Edits to a minibinder against PolC-type DNA polymerase III

The target was bacterial PolC-type DNA polymerase III, possibly a single domain of it: MSWLRARSAQLLWRKAVYWCVDLETTGLDPKKDRVLALAAVPVRDGVVRCSELLAVRVRADPDSPWGGVEAHGLLPTDLEAASPLVGVLRRLDVCLRQGVLVLHGAHVDVPFLERSYRACGIPWPRPPVVDTARLLQRMGHRLRWLGSEHVPLDLGSAREHLGLPAYPRHDAAWDAVATAELLVVLAFRLRARSLGDLVRWGG

The starting binder was: MDILEYIESTDTSNIDNVKKVIKKIFKLLKKKMKAGEDKDDLTDLMMILLDVVIDHEDDDELMDDDELMDEFKDIIKSFKKIV

Predicted starting complex, target first:
Amino acid sequence: MSWLRARSAQLLWRKAVYWCVDLETTGLDPKKDRVLALAAVPVRDGVVRCSELLAVRVRADPDSPWGGVEAHGLLPTDLEAASPLVGVLRRLDVCLRQGVLVLHGAHVDVPFLERSYRACGIPWPRPPVVDTARLLQRMGHRLRWLGSEHVPLDLGSAREHLGLPAYPRHDAAWDAVATAELLVVLAFRLRARSLGDLVRWGG
Amino acid sequence: MDILEYIESTDTSNIDNVKKVIKKIFKLLKKKMKAGEDKDDLTDLMMILLDVVIDHEDDDELMDDDELMDEFKDIIKSFKKIV
């Protein structure tokens, strides 16, 4: 069956739930580097749901005095049963089994997530993935064929290019919200109809 | 020659000819959009054509020749409905 007919039968993109995740890490190598913070915010019916934000900061150093956890929606029992990161990953696991993982630069962040799930003894849920940097590349490719200019791929520069407000950079919660807003704008700018469109262009 | 006559007279078993037809359709749709024809179905077909070209020629080989030939049939069907 051709892709054109398959597109008409696919789920409307607004009917899927997107979990937009950002990680703050000590570096780019998942084998040598560690996760410092994780934030996740859902997009439902094309709307960013900031009130449902999940966030955690992780101890980077056993001797670090910042050792507390701010995990939105976590109960004390959850924290006592597992490390702070484990609690957030368990909650995100449920979300990702029913939704779509969205990242900016997925080739960097997915390996960190996979290792984090393995370290916690939780099977990687293997959700569909949409990379907003790849969606920007798709938009840039279309614009080049139409004779237009370069589209920046950096999250902050891309948002500025699209007329979105500037947020604090390199904060997991702000960058997760920034990625969620970018996803919605790109879905409209790319004229997405289905979840399949976003997964094809962003995968 | 009318674009529909061009399509009918073209040997579409040849992938190079299919690419030529796609480029002609793309140029016609681009011209219509510049002339102010702003219908959703015309814009949607333009985006499909761009994505087919990107996936076949400019991206990491997401679409091979056989897939392009299959997409071509549906592109022509959609194009005939617009014109």
């Amino acid at each position: 069956m051709s892709w054109l007919r398959a597109r008409s039968a696919q789920l409307l993109w607004r009917k899927a739930v997107y979990w937009c995740v950002d990680l703050e890490t000590t570096g780019l190598d998942p084998k040598k580097d560690r996760v410092l913070a994780l934030a996740a915010v859902p997009v439902r019916d094309g709307v960013v749901r900031c009130s449902e934000l999940l966030a955690v900061r992780v101890r980077a150093d056993p001797d670090s005095p910042w050792g507390g956890v701010e995990a939105h929606g976590l109960l004390p029992t959850d924290l006592e049963a597992a490390s702070p990161l484990v609690g957030v990953l368990r909650r995100l696991d449920v979300c990702l089994r029913q939704g779509v993982l969205v990242l900016h630069g997925a080739h960097v962040d997915v390996p960190f997530l996979e290792r984090s799930y393995r370290a916690c003894g939780i099977p990687w849920p293997r959700p569909p993935v949409v990379d907003t940097a790849r969606l920007l590349q798709r938009m840039g490719h279309r614009l080049r064929w139409l004779g237009s200019e370069h589209v920046p791929l950096d999250l902050g520069s891309a948002r500025e290019h699209l007329g979105l407000p500037a947020y604090p950079r390199h904060d997991a919660a702000w960058d997760a919200v920034a990625t969620a807003e970018l996803l919605v704008v790109l879905a409209f700018r790319l004229r997405a109809r289905s979840l399949g469109d976003l997964v094809r262009w962003g995968g | 020659m009318d674009i529909l006559e061009y399509i009918e007279s073209t040997d579409t078993s040849n992938i190079d000819n299919v690419k030529k037809v796609i480029k002609k359709i793309f140029k016609l749709l681009k011209k219509k959009m510049k002339a102010g024809e702003d219908k959703d179905d015309l814009t949607d077909l333009m985006m499909i054509l761009l994505d087919v070209v990107i996936d076949h020629e400019d991206d990491d080989e997401l679409m091979d020749d056989d897939e392009l030939m299959d997409e071509f049939k549906d592109i022509i069907k959609s194009f005939k409905k617009i014109v």

All structures and binding effects described here were predicted, and none came from measurements.

1. L50Y was predicted to make the binder inferior to the template, meaning the best design so far, here the starting one. In the binder's helix 3, L50 had nestled against the target's R142, W145 and L146. The mutant could not be placed reliably on the target, suggesting that tyrosine was too bulky or polar for this spot.

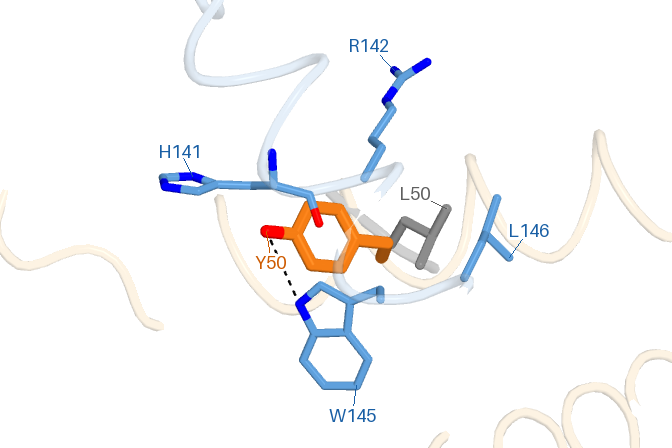
L50Y beside target H141, R142, W145 and L146, with the old side chain gray, the new one orange and target residues blue. These views use one predicted model apiece and draw its polar contacts as dashes; the text counts only contacts that most of the models share.

2. With D40K/T43S/D51E/D55L in place, modelled binding was about the same, and the template was retained. Along helix 3, K40 replaced a salt bridge to target R191 with a like charge, S43 only grazed that arginine, and L55 gave up bridges to target R138 and R200. E51 preserved the bridges to target R138 and R142 and the hydrogen bond to W201. The binder shifted, and new contacts from its M47, E57 and F72 may have offset the losses.

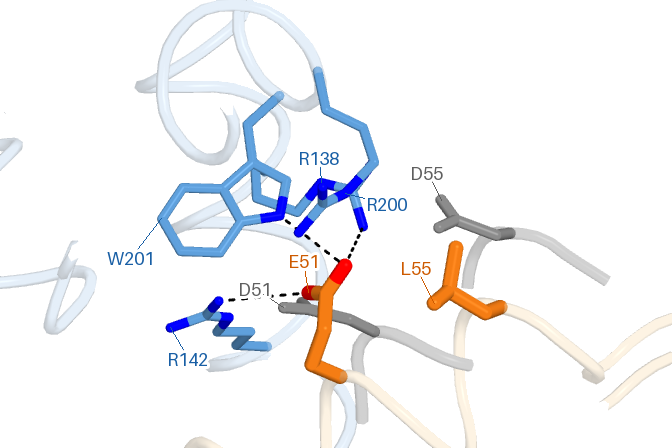
D51E and D55L with target R138, R142, R200 and W201.

3. The V53L/I54L/L62D/D74N mutant was expected to bind more weakly than the template. Binder V53 had rested on target W145, and I54 on R138, H141 and R142, whereas L62 and D74 had made little or no contact. No dependable pose emerged. Reshaping two adjacent helix 3 side chains may have spoiled the fit, although no edit was tested alone.

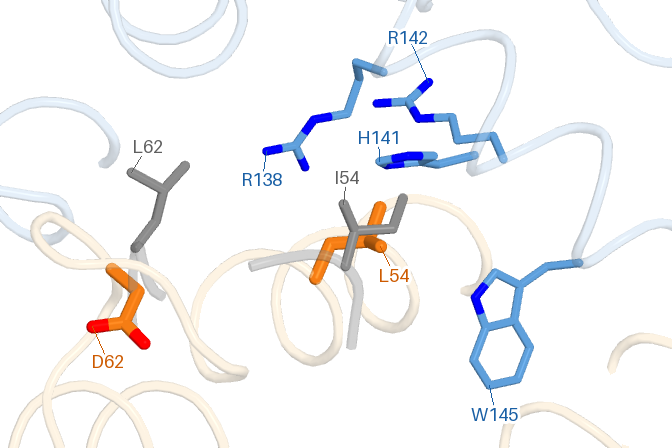
I54L and L62D with target R138, H141, R142 and W145.

4. With D59N/F72L, predicted binding improved, and this mutant became the template. The binder's loop residue D59 had only brushed target R138, and N59 made no lasting contact. Neither phenylalanine nor leucine at position 72, in helix 5, engaged the target steadily. The contacts therefore did not explain the gain.

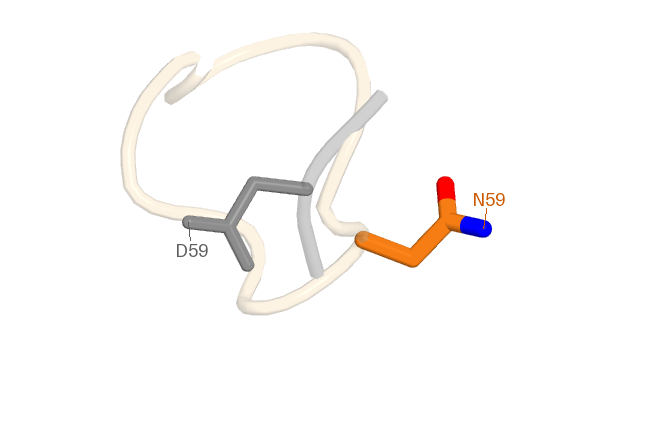
D59N, with the old binder laid onto the new pose and no target residue near enough to draw.

5. The binder with F26I/D41E/E57D/K73Q was a stronger predicted hit than the template and replaced it. In helix 2, I26 packed against target W145, which F26 had scarcely reached. The shorter loop residue D57 hydrogen-bonded to target H141 and W145, while positions 41 and 73 stayed out of contact. Binder I22 and L62 also met W145, and K30 bonded to the backbone of target L146. Fuller enclosure of the tryptophan plausibly helped, though no single edit could be credited.

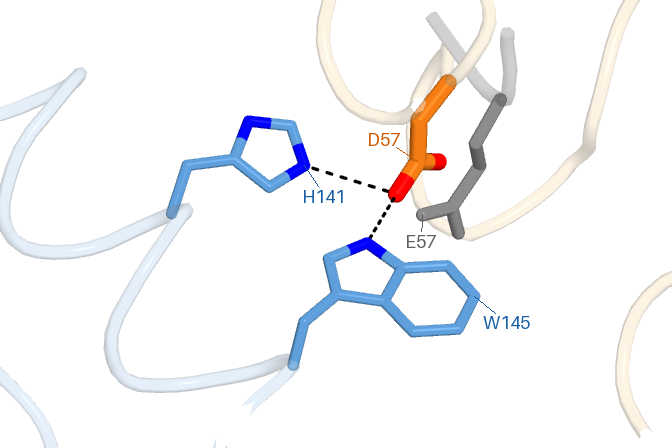
E57D with target H141 and W145.

6. The mutant bearing I22L/L50E/I54V/D55Q fell far short of the template in predicted binding. No credible complex was obtained. Binder I22 and L50 had both packed on target W145, I54 had lain against R138, H141 and R142, and D55 had paired with R138. Placing a charge at position 50, beside target W145 and L146, was a plausible cause among several.

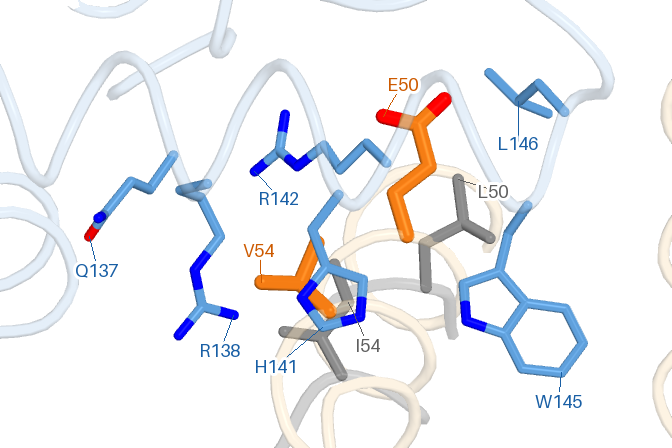
L50E and I54V laid onto the earlier design's pose, with target Q137, R138, H141, R142, W145 and L146.

7. N14K presumably made the binder much inferior to the template. This loop position had no stable target contact with either side chain. Elsewhere, binder I22 and L62 left target W145, K30 traded its backbone hydrogen bond for packing on target L146, and M47 reached target R191. Any effect seemed indirect, and the contacts did not reveal its origin.

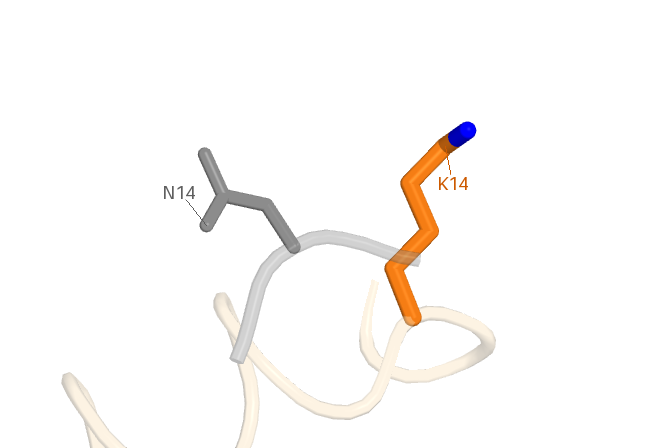
N14K, with the old binder laid onto the new pose and no target residue within drawing range.

8. With K30P/I48L/D51N/I75A in place, computed binding was far weaker than for the template. The mutant had no trustworthy pose. Binder D51 had bridged target R138 and R142, which neutral asparagine could not do, and proline risked distorting helix 2 where K30 had bonded to target L146. Binder I48 and I75 had both leaned on target W3. Any of these changes could have contributed.

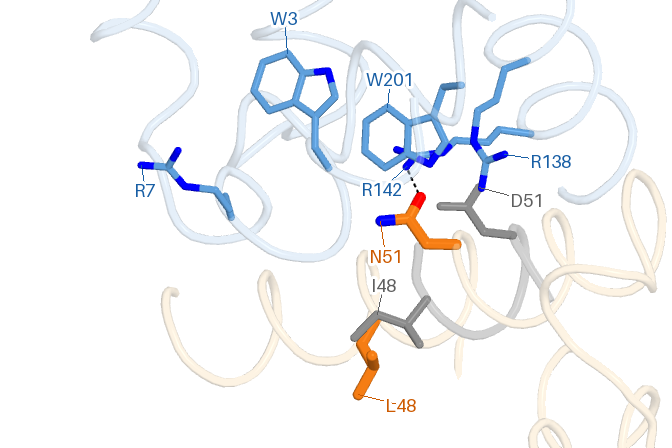
D51N and I48L with target W3, R7, R138, R142 and W201.

9. The I22L/D44N mutant was expected to bind much more weakly than the template. In helix 3, D44 had formed salt bridges with target R191 and R193, but N44 kept only a hydrogen bond to R191. The pose moved, binder L22 and L62 lost target W145, and K30 lost its backbone bond to target L146. Both charge pairing and packing had eroded, so the cause remained ambiguous.

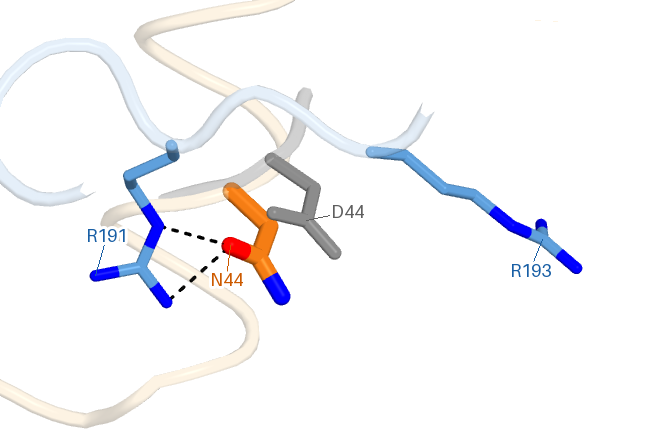
D44N with target R191 and R193.

10. With K30R/D44H/I54V/D55E, predicted binding suffered badly. The binder found no convincing position. H44 removed the acid that had faced target R191 and R193, and V54 offered less surface to target R138, H141 and R142. These seemed likelier causes than the charge-preserving edits at binder positions 30 and 55, but the mutant could not separate them.

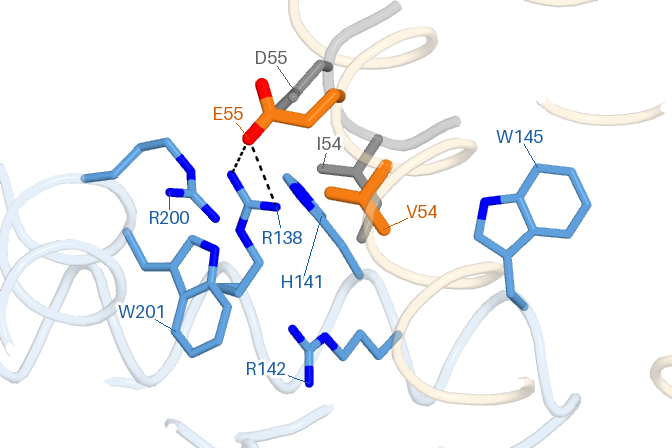
I54V and D55E with target R138, H141, R142, W145, R200 and W201.

11. The binder with M1P/I75V was a far weaker predicted hit than the template. Its first residue stayed clear of the target in both forms. In helix 5, I75 had packed against target W3, which the smaller valine hardly reached, while binder M47 gained contact with target R191. Such modest changes did not readily account for so large a drop.

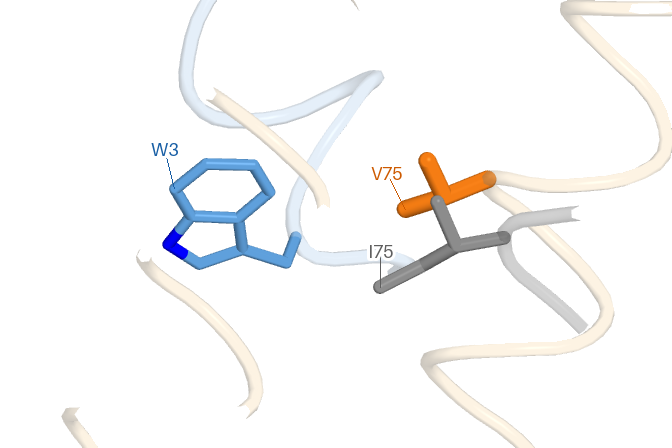
I75V with target W3.

12. The mutant bearing F79Y greatly outperformed the template in predicted binding and took its place. In helix 5, F79 had only skimmed target W3, whereas Y79 packed on target L146 in a shifted pose. Binder I54, M63 and L72 now met target W145, while I22 and I26 left it and K30 lost its bond to target L146. The added hydroxyl apparently favored an arrangement in which helix 5 took over from helix 2, although no hydrogen bond from it to the target was seen.

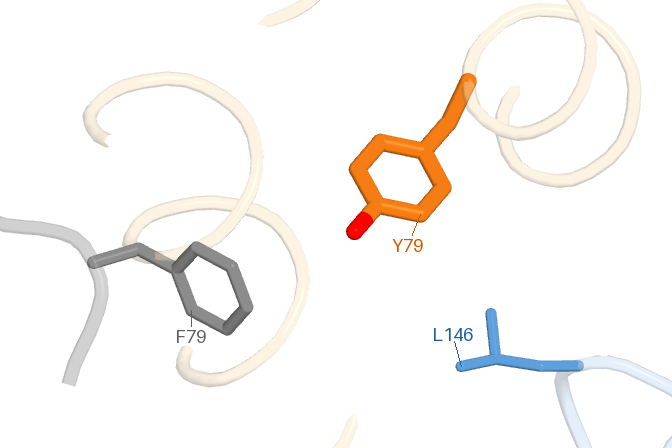
F79Y with target L146, the old binder laid onto the new pose.

13. T43N/M47E/I54Q/L72M was predicted to leave the binder far inferior to the new template. No reliable pose remained. Binder T43 had packed on target R191, M47 on R142, I54 on H141, R142 and W145, and L72 on W145. Arginine offers a hydrocarbon stem as well as a charge, and the more polar helix 3 replacements may have covered those stems poorly.

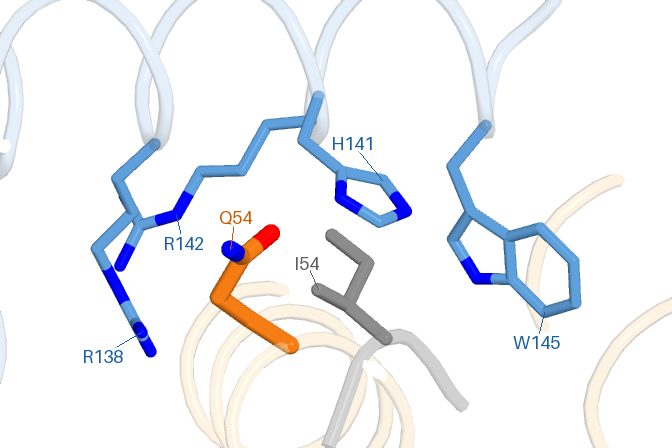
I54Q with target R138, H141, R142 and W145.

14. With L72H/I76E/Y79S/K80E in place, modelled binding was much weaker than for the template. All four edits lay in helix 5. H72 still packed on target W145, but E76 and S79 largely surrendered their hold on target W145 and L146. E80 lost the packing and backbone hydrogen bond that K80 had made with L146. The pose shifted and binder I54 also left W145, consistent with this patch needing broad nonpolar cover.

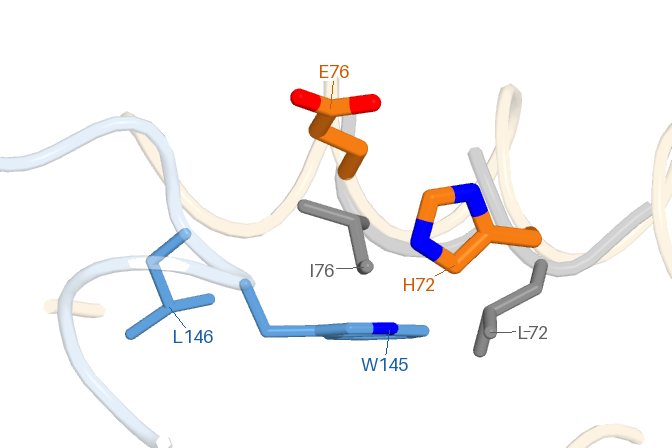
I76E and L72H with target W145 and L146.

15. The T43Y/D55Y mutant was expected to bind far more weakly than the template. It could not be positioned with any certainty. Binder T43 had fitted against target R191, and D55 had paired with target R138. Since mutant 2 had lost that pairing without a net penalty, crowding by the large rings seemed a plausible cause, though the template had changed since then.

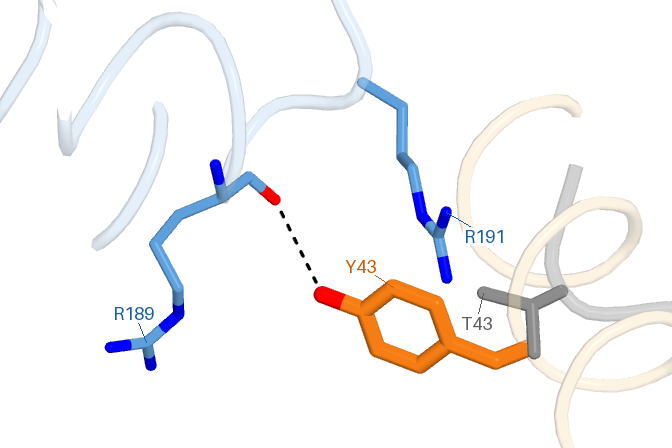
T43Y with target R189 and R191.

16. With L4A/I54R, predicted binding declined sharply. In helix 1, L4 had made only glancing contact with target R193, and A4 made none that lasted. R54 still touched target H141, but lost the packing of I54 on R142 and W145 and brought a positive charge near target R138. Binder I76 also left target L146. Repulsion and lost packing at position 54 were the likelier explanation.

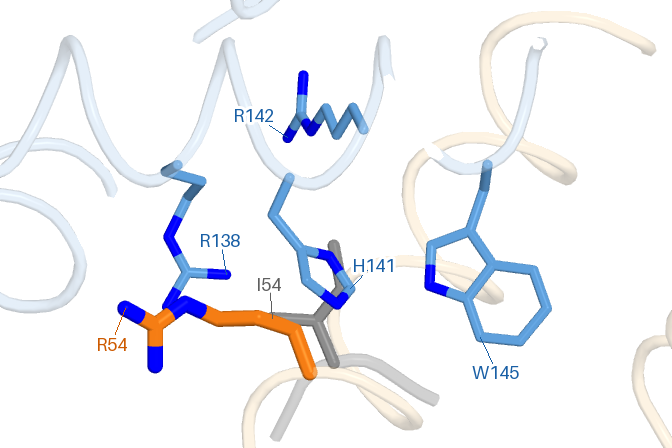
I54R with target R138, H141, R142 and W145.

The best design was mutant 12, which carried F26I/D41E/E57D/D59N/F72L/K73Q/F79Y and was predicted to bind far better than the starting binder, with a confidently modelled interface: MDILEYIESTDTSNIDNVKKVIKKIIKLLKKKMKAGEDKDELTDLMMILLDVVIDHDDNDELMDDDELMDELQDIIKSYKKIV

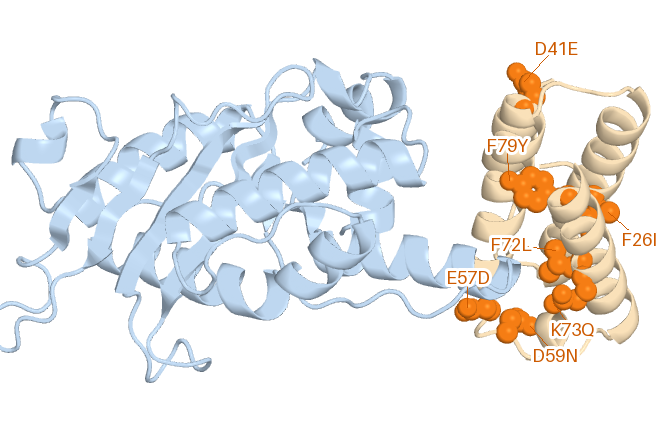
The whole final complex, with the target pale blue, the binder pale orange and side chains differing from the start as orange spheres.

The predictions favored nonpolar cover for the target's helical patch of H141, R142, W145 and L146. Binder M47, L50, V53 and I54 supplied it from helix 3, joined by M63 and by L72, I76 and Y79 from helix 5, while K80 bonded to the backbone of target L146. The clearest single-edit preferences were leucine over tyrosine at position 50, tyrosine over phenylalanine at 79 and, away from the interface, asparagine over lysine at 14.

Around that patch, the models favored acids facing the target's arginines: binder D51 for R138 and R142, D55 for R138, and D40 and D44 for R191, with the compact T43 alongside. One mutant tolerated glutamate at 51 together with loss of the acids at 40 and 55, whereas every mutant lacking an acid at 44 or 51 fared much worse. The predictions also argued against replacing I54, adding bulk at 43, or putting small or acidic side chains on the contact face of helix 5. Those warnings came from combined edits, so each applied less certainly to any one position.